Tuning a minibinder against a nuclear transport factor 2 family protein

A phenylalanine stands out from this binding site, set between a largely hydrophobic helical stretch and a surface dotted with lysines. The target is a nuclear transport factor 2 family protein from Mucilaginibacter sp., and the binder is a helical miniprotein of 77 residues. Every structure and every effect on binding described here comes from a predictive model, and none is measured.

Target sequence: MKKLTGLLLILSLFTVTAFAQSADQKAVAKQIEALRKAMIAGDRAALNSLTLPDLHYAHSMDVIQTRSGFVDSLATKTWTFTKIIITKQEIHVSGNTATVTHRLYGDIKNVGKDAAKTALGVMQVWKKVNGKWLLLARSAYKLMPPNDVPPAQ

Starting binder sequence: DLVIKILILQIKILIKQFNEAAKDIRDSAKDIAKASGNKGLAKEEKEDAEEIIEDLKKEPEAQVSLLISMIKSLENQ

Modelled complex:
């Protein structure tokens, strides 16, 4: 009797906690997809809506941009992503902070440069502010062979 | 019974959590869609939000069903 009642209460706490975690992970995944689309579109206002003012955006080539630098580069098409594929995404939520790792395979066309491909390991930090998950930090490194090959179409 | 009352409270908390998560997801999509200068992206953001909410709904439905089963088990003792 007491042991079964204790187990039922413990199980009920896990169900409530599991849902809260699952809801946050799905919300972060939605924001990552929105960010992917906004980056391809070069949509200034969407990019601003997805990021925090104090964003630190670190490129794989040791270039760090503020939010305005990141948004301006894409909106003016100084940097253009024509395709972005995300694979191997893992999202870990701790309270109002989420850490994300994934692989990014991009087709890029930068001003004054030939079209190119990039293959990156990416780490992101997202923060929940007033119910909304916004990008706080992003860092990337170049993937080494054989992991630098994008998945089949 | 105090245990049953706790389980009923947890059902109410779960429903409230879903409603708040759904509202937050919709509000986030609405902010992006309203800000976007691209009507295609704006439409996709709203549609993506509703697809995620519908998928998310399945979890609290299953969890509430489990909690109701626990309550019924205790009532039959």
């Amino acid at each position: 009797m007491k042991k079964l009642t204790g187990l039922l209460l413990i199980l009920s706490l896990f169900t409530v906690t599991a849902f809260a975690q699952s809801a946050d992970q799905k919300a972060v995944a939605k924001q990552i997809e929105a960010l992917r689309k906004a980056m391809i579109a070069g949509d200034r206002a969407a990019l601003n809506s997805l990021t925090l003012p104090d964003l630190h955006y670190a490129h794989s080539m040791d270039v760090i941009q503020t939010r305005s630098g990141f948004v301006d580069s894409l909106a003016t098409k100084t940097w253009t992503f024509t395709k972005i594929i995300i694979t191997k995404q893992e999202i870990h939520v701790s309270g109002n902070t989420a850490t994300v790792t994934h692989r990014l395979y991009g087709d890029i066309k930068n001003v004054g440069k030939d079209a190119a491909k990039t293959a990156l390991g990416v780490m992101q930090v997202w923060k929940k502010v007033n119910g909304k998950w916004l990008l706080l930090a992003r860092s990337a490194y170049k993937l080494m062979p054989p992991n630098d090959v994008p998945p089949a179409q | 019974d105090l245990v049953i009352k706790i389980l009923i409270l947890q059902i109410k908390i779960l429903i409230k959590q879903f409603n708040e998560a759904a509202k937050d997801i919709r509000d986030s999509a609405k902010d992006i869609a309203k800000a976007s200068g691209n009507k295609g992206l704006a439409k996709e953001e709203k549609e993506d939000a509703e697809e995620i909410i519908e998928d998310l709904k399945k979890e609290p439905e299953a969890q509430v069903s489990l909690l109701i089963s626990m309550i019924k088990s205790l009532e039959n003792q």

Each candidate makes its substitutions in the template, the best design so far, and is compared with it. Substitutions are always in the binder, and target residues are marked as such.

We begin with D27E, in helix 1, where the aspartate only grazes target K132. Provided D27E is present, the binder's hold on the target is predicted to loosen sharply, and the template is kept. The model can no longer place the binder with confidence. Glutamate preserves the charge and adds just one methylene, and so faint a contact does not explain the result.

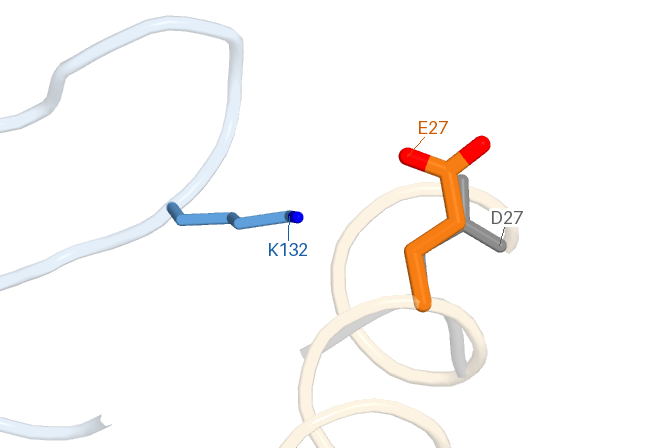
D27E overlaid on the template's pose near target K132, with the old side chain gray, the new one orange and target residues blue. Each close-up shows one of several predicted models, with close polar atoms joined by dashes; a bond that most other predictions lack is treated as absent in the text.

The next candidate combines V3L and L41F. V3, in helix 1, rests on target T5 and L9, and L41, in helix 2, on target K37 and D43. Per the model, binding moves upward, and this candidate becomes the template. L3 lies against target L4, T5 and L8, and F41 against target K37, A38 and A46. Elsewhere, binder S28 gains a hydrogen bond to target Q31. Both larger side chains plausibly cover more nonpolar surface, though neither can be credited alone.

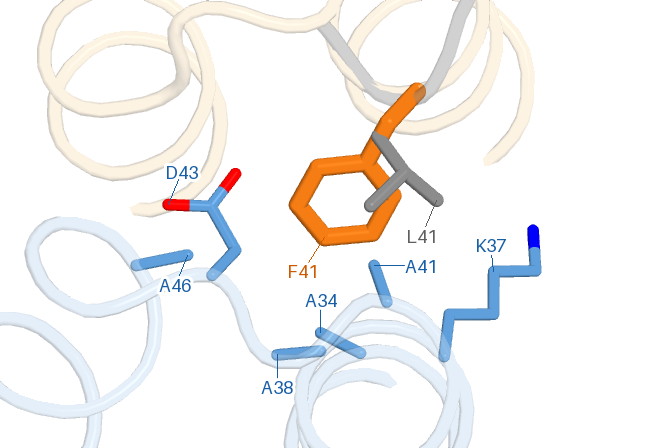
L41F among target A34, K37, A38, A41, D43 and A46.

Q10F and D31W both fall in helix 1. Q10 hydrogen-bonds to target S12 and the backbone of target L8, while D31 forms a salt bridge with target K132. In the prediction, the pair leaves the binder binding much less tightly, so neither is kept. No reliable pose emerges. Bulky rings cannot reproduce those polar interactions, and either substitution could be responsible.

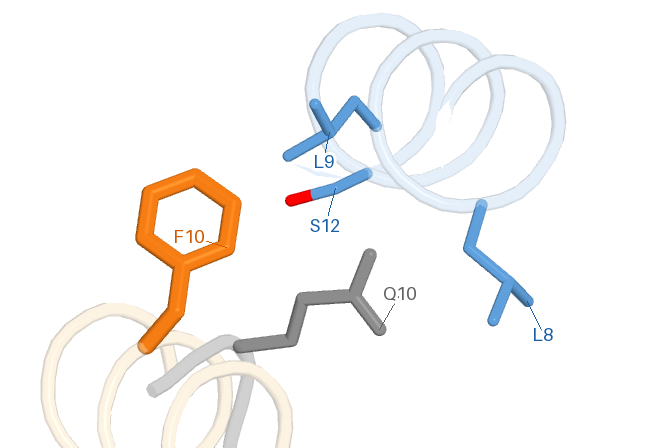
Q10F overlaid on the template's pose near target L8, L9 and S12.

Q10E changes the same hydrogen-bonding glutamine, now with I32P, at a helix 1 residue that leans on target L50. With both present, the predicted hold loosens greatly, and the template stands. The binder's placement is again uncertain. Glutamate lacks the amide that can donate a hydrogen bond to a backbone carbonyl, and proline tends to break a helix, so each is a plausible cause.

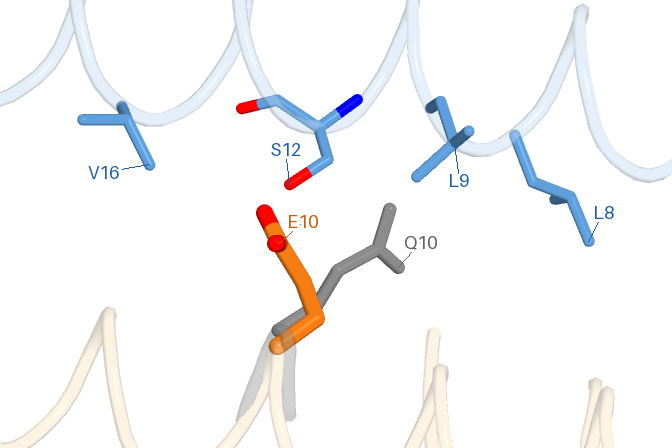
Q10E overlaid on the template's pose near target L8, L9, S12 and V16.

S28A and I52F alter one residue in each helix. S28 hydrogen-bonds to target Q31, and I52 lies along target K26 and K30. Modelled binding moves far downward relative to the template, and both are discarded. The model settles on no dependable complex. Alanine gives up the hydroxyl, and phenylalanine may crowd the lysines, but the two effects cannot be separated.

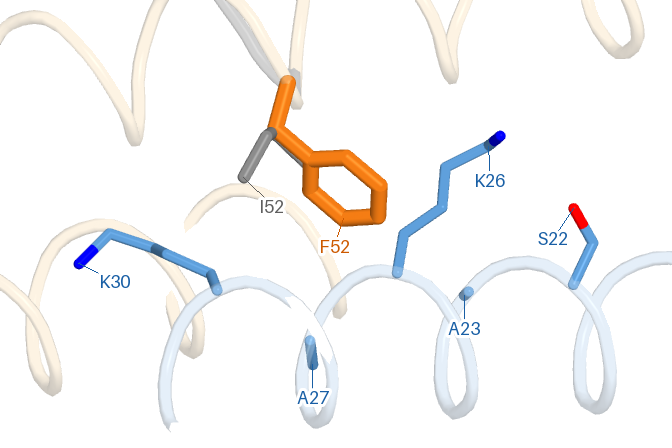
I52F overlaid on the template's pose near target S22, A23, K26, A27 and K30.

E45K reverses a charge in helix 2, where the glutamate pairs with target K30 and touches target A34. The substitution is expected to leave the binder binding far less tightly, and it is dropped. No pose is predicted with confidence. The likely reason is electrostatic: a salt bridge is removed, and a positive charge arrives near target K30 and K37.

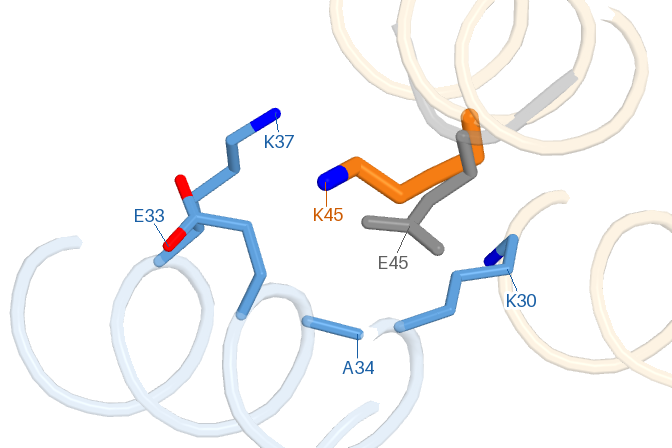
E45K overlaid on the template's pose near target K30, E33, A34 and K37.

P60A replaces a proline in helix 2 that sits against target F19. Provided P60A is present, the predicted hold tightens markedly, and the candidate becomes the template. A60 still touches the ring. Binder L14 now joins it there, Q10 reaches target V16, and E59 takes over from D55 in pairing with target K26. Alanine restores a backbone NH and favors helix while remaining small, which may let the neighboring residues settle more closely around target F19.

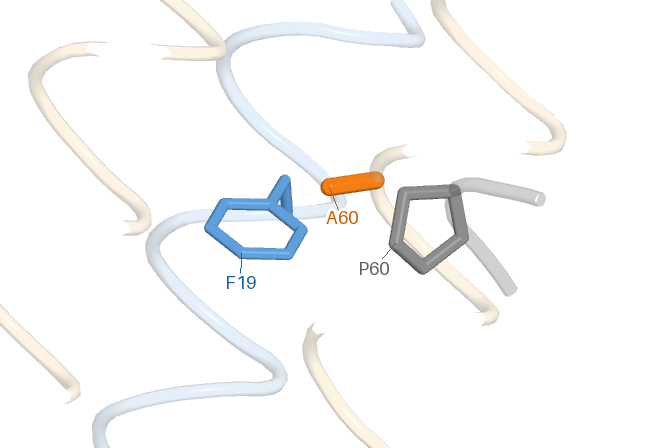
P60A beside target F19.

Next come K30E and Q63A. Binder K30, in helix 1, has no lasting contact with the target, while Q63, in helix 2, rests on target T15. Per the model, binding moves upward, and both substitutions are carried forward. E30 also stays clear of the target, and A63 merely brushes target T15, so direct contacts do not explain the gain. A more negative binder may suit the lysine-rich surface, or alanine may steady the helix.

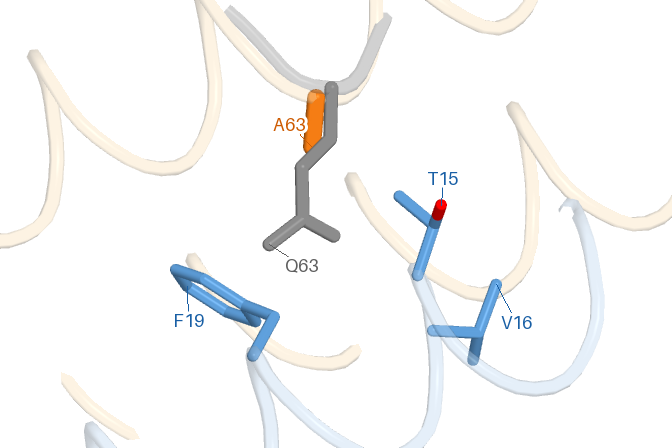
Q63A near target T15, V16 and F19.

S36A is paired with A60Y. S36, in the loop between helices 1 and 2, hydrogen-bonds to target D43, and A60 touches target F19. The prediction has the binder binding much less tightly, and the template is retained. A36 loses the hydrogen bond. Y60 meets target F19, but binder Q17 and F18 lose the ring, with Q17 shifting to target V16 and A20. Tyrosine may displace its neighbors, although the missing loop bond could matter as much.

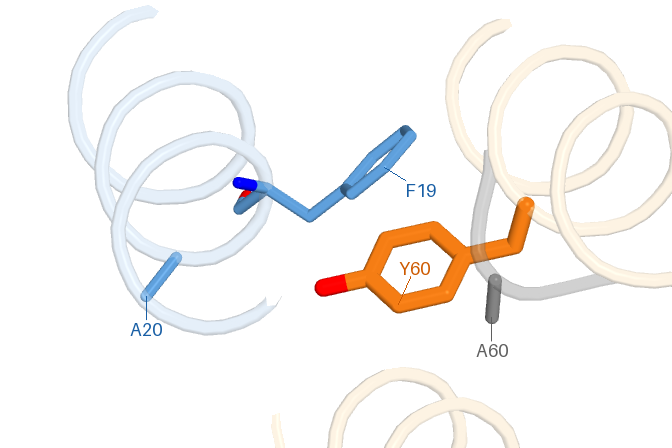
A60Y beside target F19 and A20.

M70L and L74W lie late in helix 2. M70 covers target L8, L11 and S12, and L74 touches target L8. With both present, the binder's hold is predicted to stay about the same, so the template is unchanged. L70 keeps the two target leucines but loses the serine, while W74 spreads across target M1, L4 and L8. This patch seems to accept different hydrophobic shapes, unless a gain and a loss cancel.

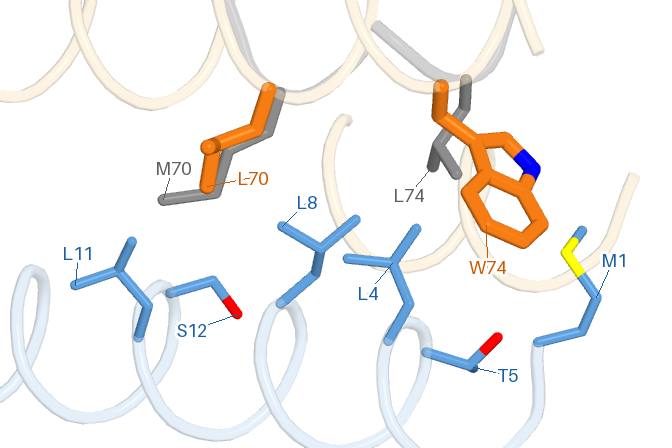
M70L and L74W along target M1, L4, T5, L8, L11 and S12.

D27T returns to the helix 1 aspartate that grazes target K132. Modelled binding moves neither up nor down to any clear degree, and the substitution is not adopted. T27 makes no persistent contact. The negative charge here therefore appears dispensable, and the earlier result with glutamate, obtained on a different template, remains unexplained.

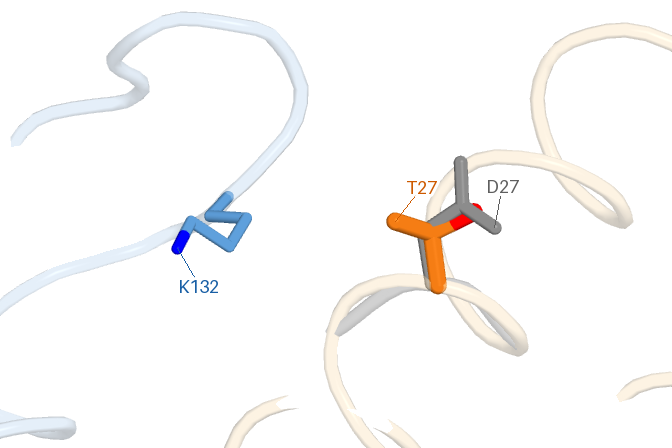
D27T near target K132.

A49Y and E59Q are both in helix 2. A49 just reaches target K30, while E59 touches target F19, hydrogen-bonds to target S22 and pairs with target K26. Together they are expected to leave the binder binding far less tightly, and both are rejected. Q59 keeps all but the salt bridge. Y49 lies on target K30 and hydrogen-bonds to target Q31, while binder S28 loses its bond to that glutamine and I25 leaves target A27. Lost charge, crowding or both may be to blame.

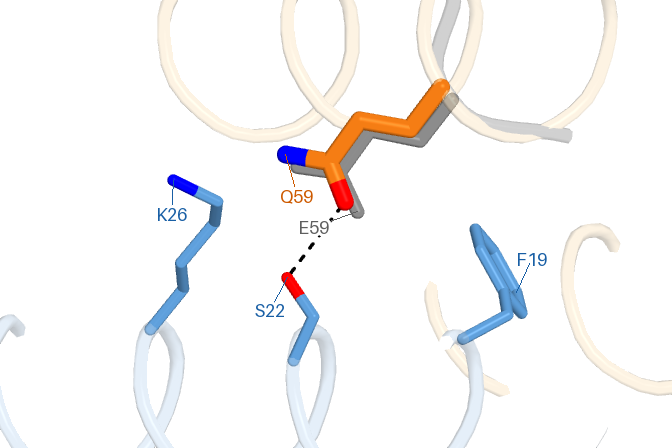
E59Q near target F19, S22 and K26.

Q77L changes the binder's C-terminal residue, which rests on target M1. Provided Q77L is present, the predicted hold is essentially unchanged, and the template remains. L77 only skims target M1 and L4. A chain end is often mobile, which may be why a more hydrophobic side chain earns nothing here.

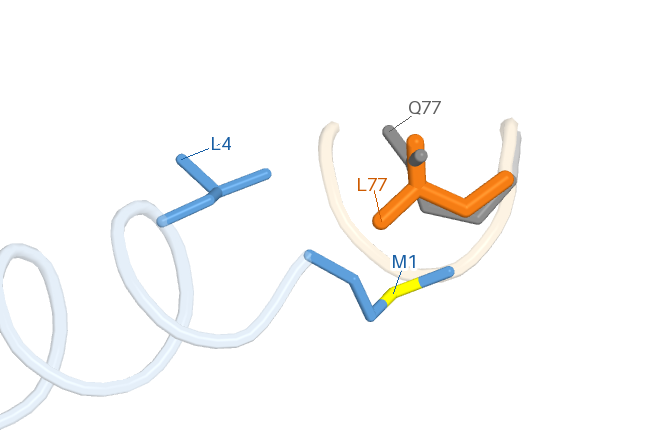
Q77L near target M1 and L4.

L56V shortens a helix 2 residue that lies against target F19, A23 and K26. Per the model, binding stays roughly level with the template, which is kept. V56 reaches the same partners, and binder D55 now also touches target K26. Either aliphatic side chain seems sufficient for this spot.

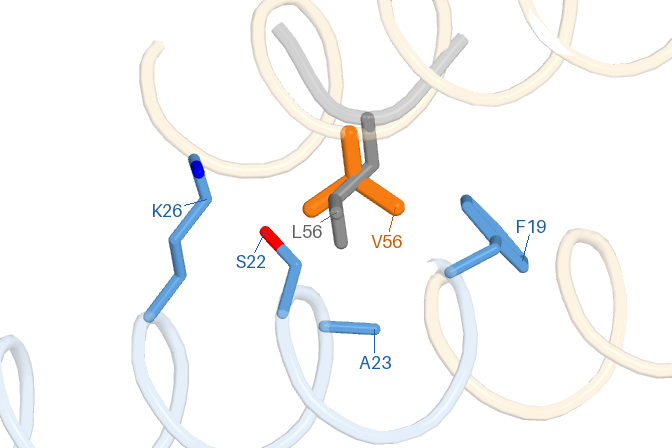
L56V among target F19, S22, A23 and K26.

D24Q is combined with K57E. D24, in helix 1, lies on target G131, and K57, in helix 2, has no stable target partner. The pair is predicted to leave the binder binding about as tightly as before, and neither is carried forward. Q24 keeps target G131 and adds a hydrogen bond to target K128, while E57 remains unengaged. The new bond may be worth little because water competes well for surface lysines.

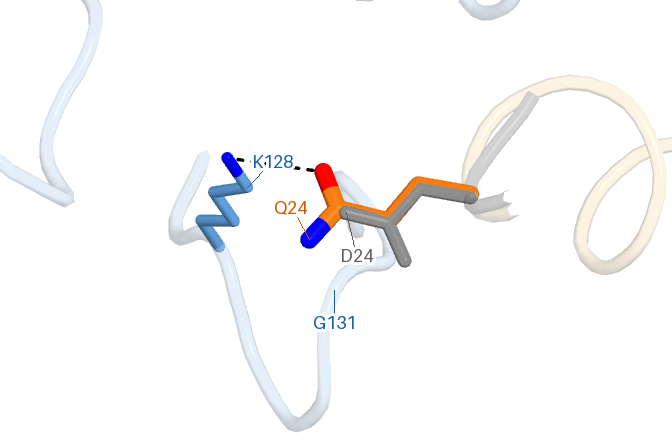
D24Q near target K128 and G131.

L3A and S28D both alter helix 1, where L3 now rests on target T5 and L9, and S28 hydrogen-bonds to target Q31. With these in place, the modelled hold barely changes, and the template stays. A3 retains only target L9, which binder I6 and L7 also come to touch. D28 preserves the bond to target Q31 and meets target K132. Neighbors may compensate for the smaller residue at position 3, while aspartate appears able to stand in for serine.

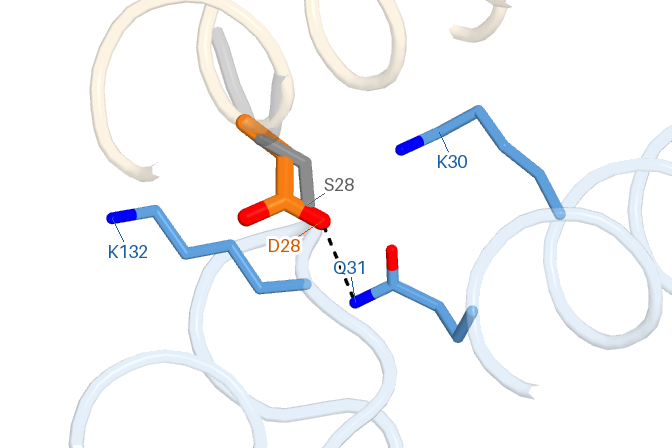
S28D near target K30, Q31 and K132.

F18I accompanies A49N. F18, in helix 1, lies against target F19, and A49 lightly contacts target K30. Computed binding moves steeply downward, so the pair is set aside. I18 still touches the ring, and N49 hydrogen-bonds to target K30, but binder I25 loses target A27 and S28 loses target Q31. The same losses accompanied A49Y, suggesting that larger residues at position 49 disturb this region. Neither is tested alone, however, and removing the aromatic ring at position 18 may also cost something.

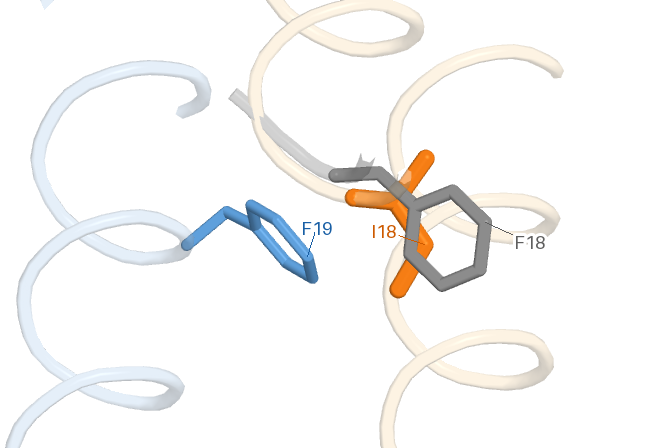
F18I beside target F19.

S28Q and A63Y change the helix 1 serine bonded to target Q31 and the helix 2 alanine that brushes target T15. The model leaves the binder binding about as tightly, and the template is retained. Q28 lies against target Q31 and K132 and hydrogen-bonds to the backbone of target W133. Y63 covers target T15 and F19. Both positions appear to have room, but filling it brings no net predicted benefit.

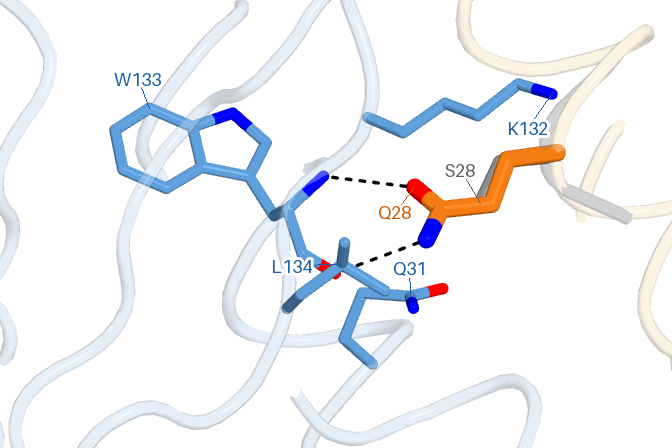
S28Q near target Q31, K132, W133 and L134.

L14F is tried with Q77A. L14, in helix 1, sits on target V16 and F19, and the terminal Q77 on target M1. Provided both are present, the predicted hold loosens, and neither is kept. F14 adds target T15, but binder Q10 loses target V16, and A77 hardly reaches target M1. Since position 77 tolerates leucine, crowding by F14 is a reasonable suspect, though unproven.

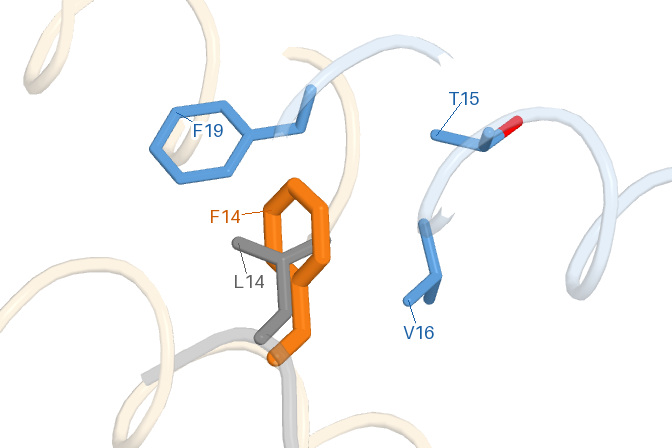
L14F near target T15, V16 and F19.

The best design overall carries V3L, K30E, L41F, P60A and Q63A. Its predicted binding is far better than that of the starting design, and its interface is modelled with confidence.

Final binder sequence: DLLIKILILQIKILIKQFNEAAKDIRDSAEDIAKASGNKGFAKEEKEDAEEIIEDLKKEAEAAVSLLISMIKSLENQ

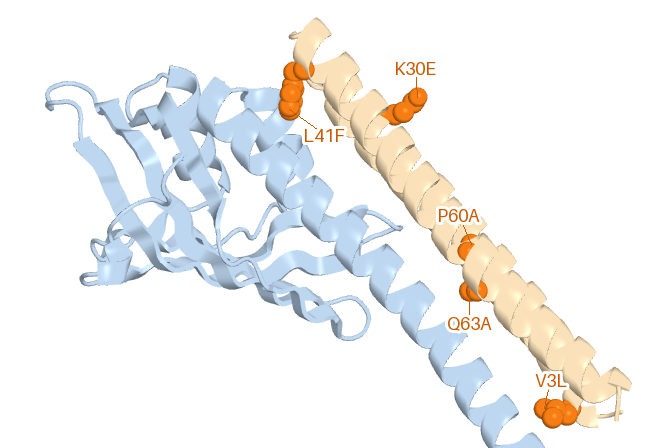
The final complex, with the target pale blue, the binder pale orange and side chains that differ from the start as orange spheres.

The predictions favor a close fit around target F19, supplied by binder L14, Q17, F18, L56, E59 and A60. Alanine at position 60 is the clearest single gain, and either leucine or valine serves at 56. Nonpolar residues at 3, 70 and 74 cover the target's N-terminal leucines with some latitude in size. I32 meets target L50, and F41, adopted together with L3, lies against target K37 and A46.

The target's lysines call for acidic partners: binder E45 for target K30 and K37, E44 and D48 for target K37, E59 for target K26, and D31 for target K132. Only E45 is tested alone. The predictions are also consistent with keeping glutamine at 10 and hydrogen-bonding side chains at 28 and at 36, the latter facing target D43.

They argue most directly against lysine at 45, proline at 60 and, for unclear reasons, glutamate at 27. Paired substitutions add caution about proline at 32 and larger side chains at 14, 49, 52 and 60. Added contacts alone often leave predicted binding unchanged or lower, so the model appears to favor side chains that fit this target without displacing their neighbors.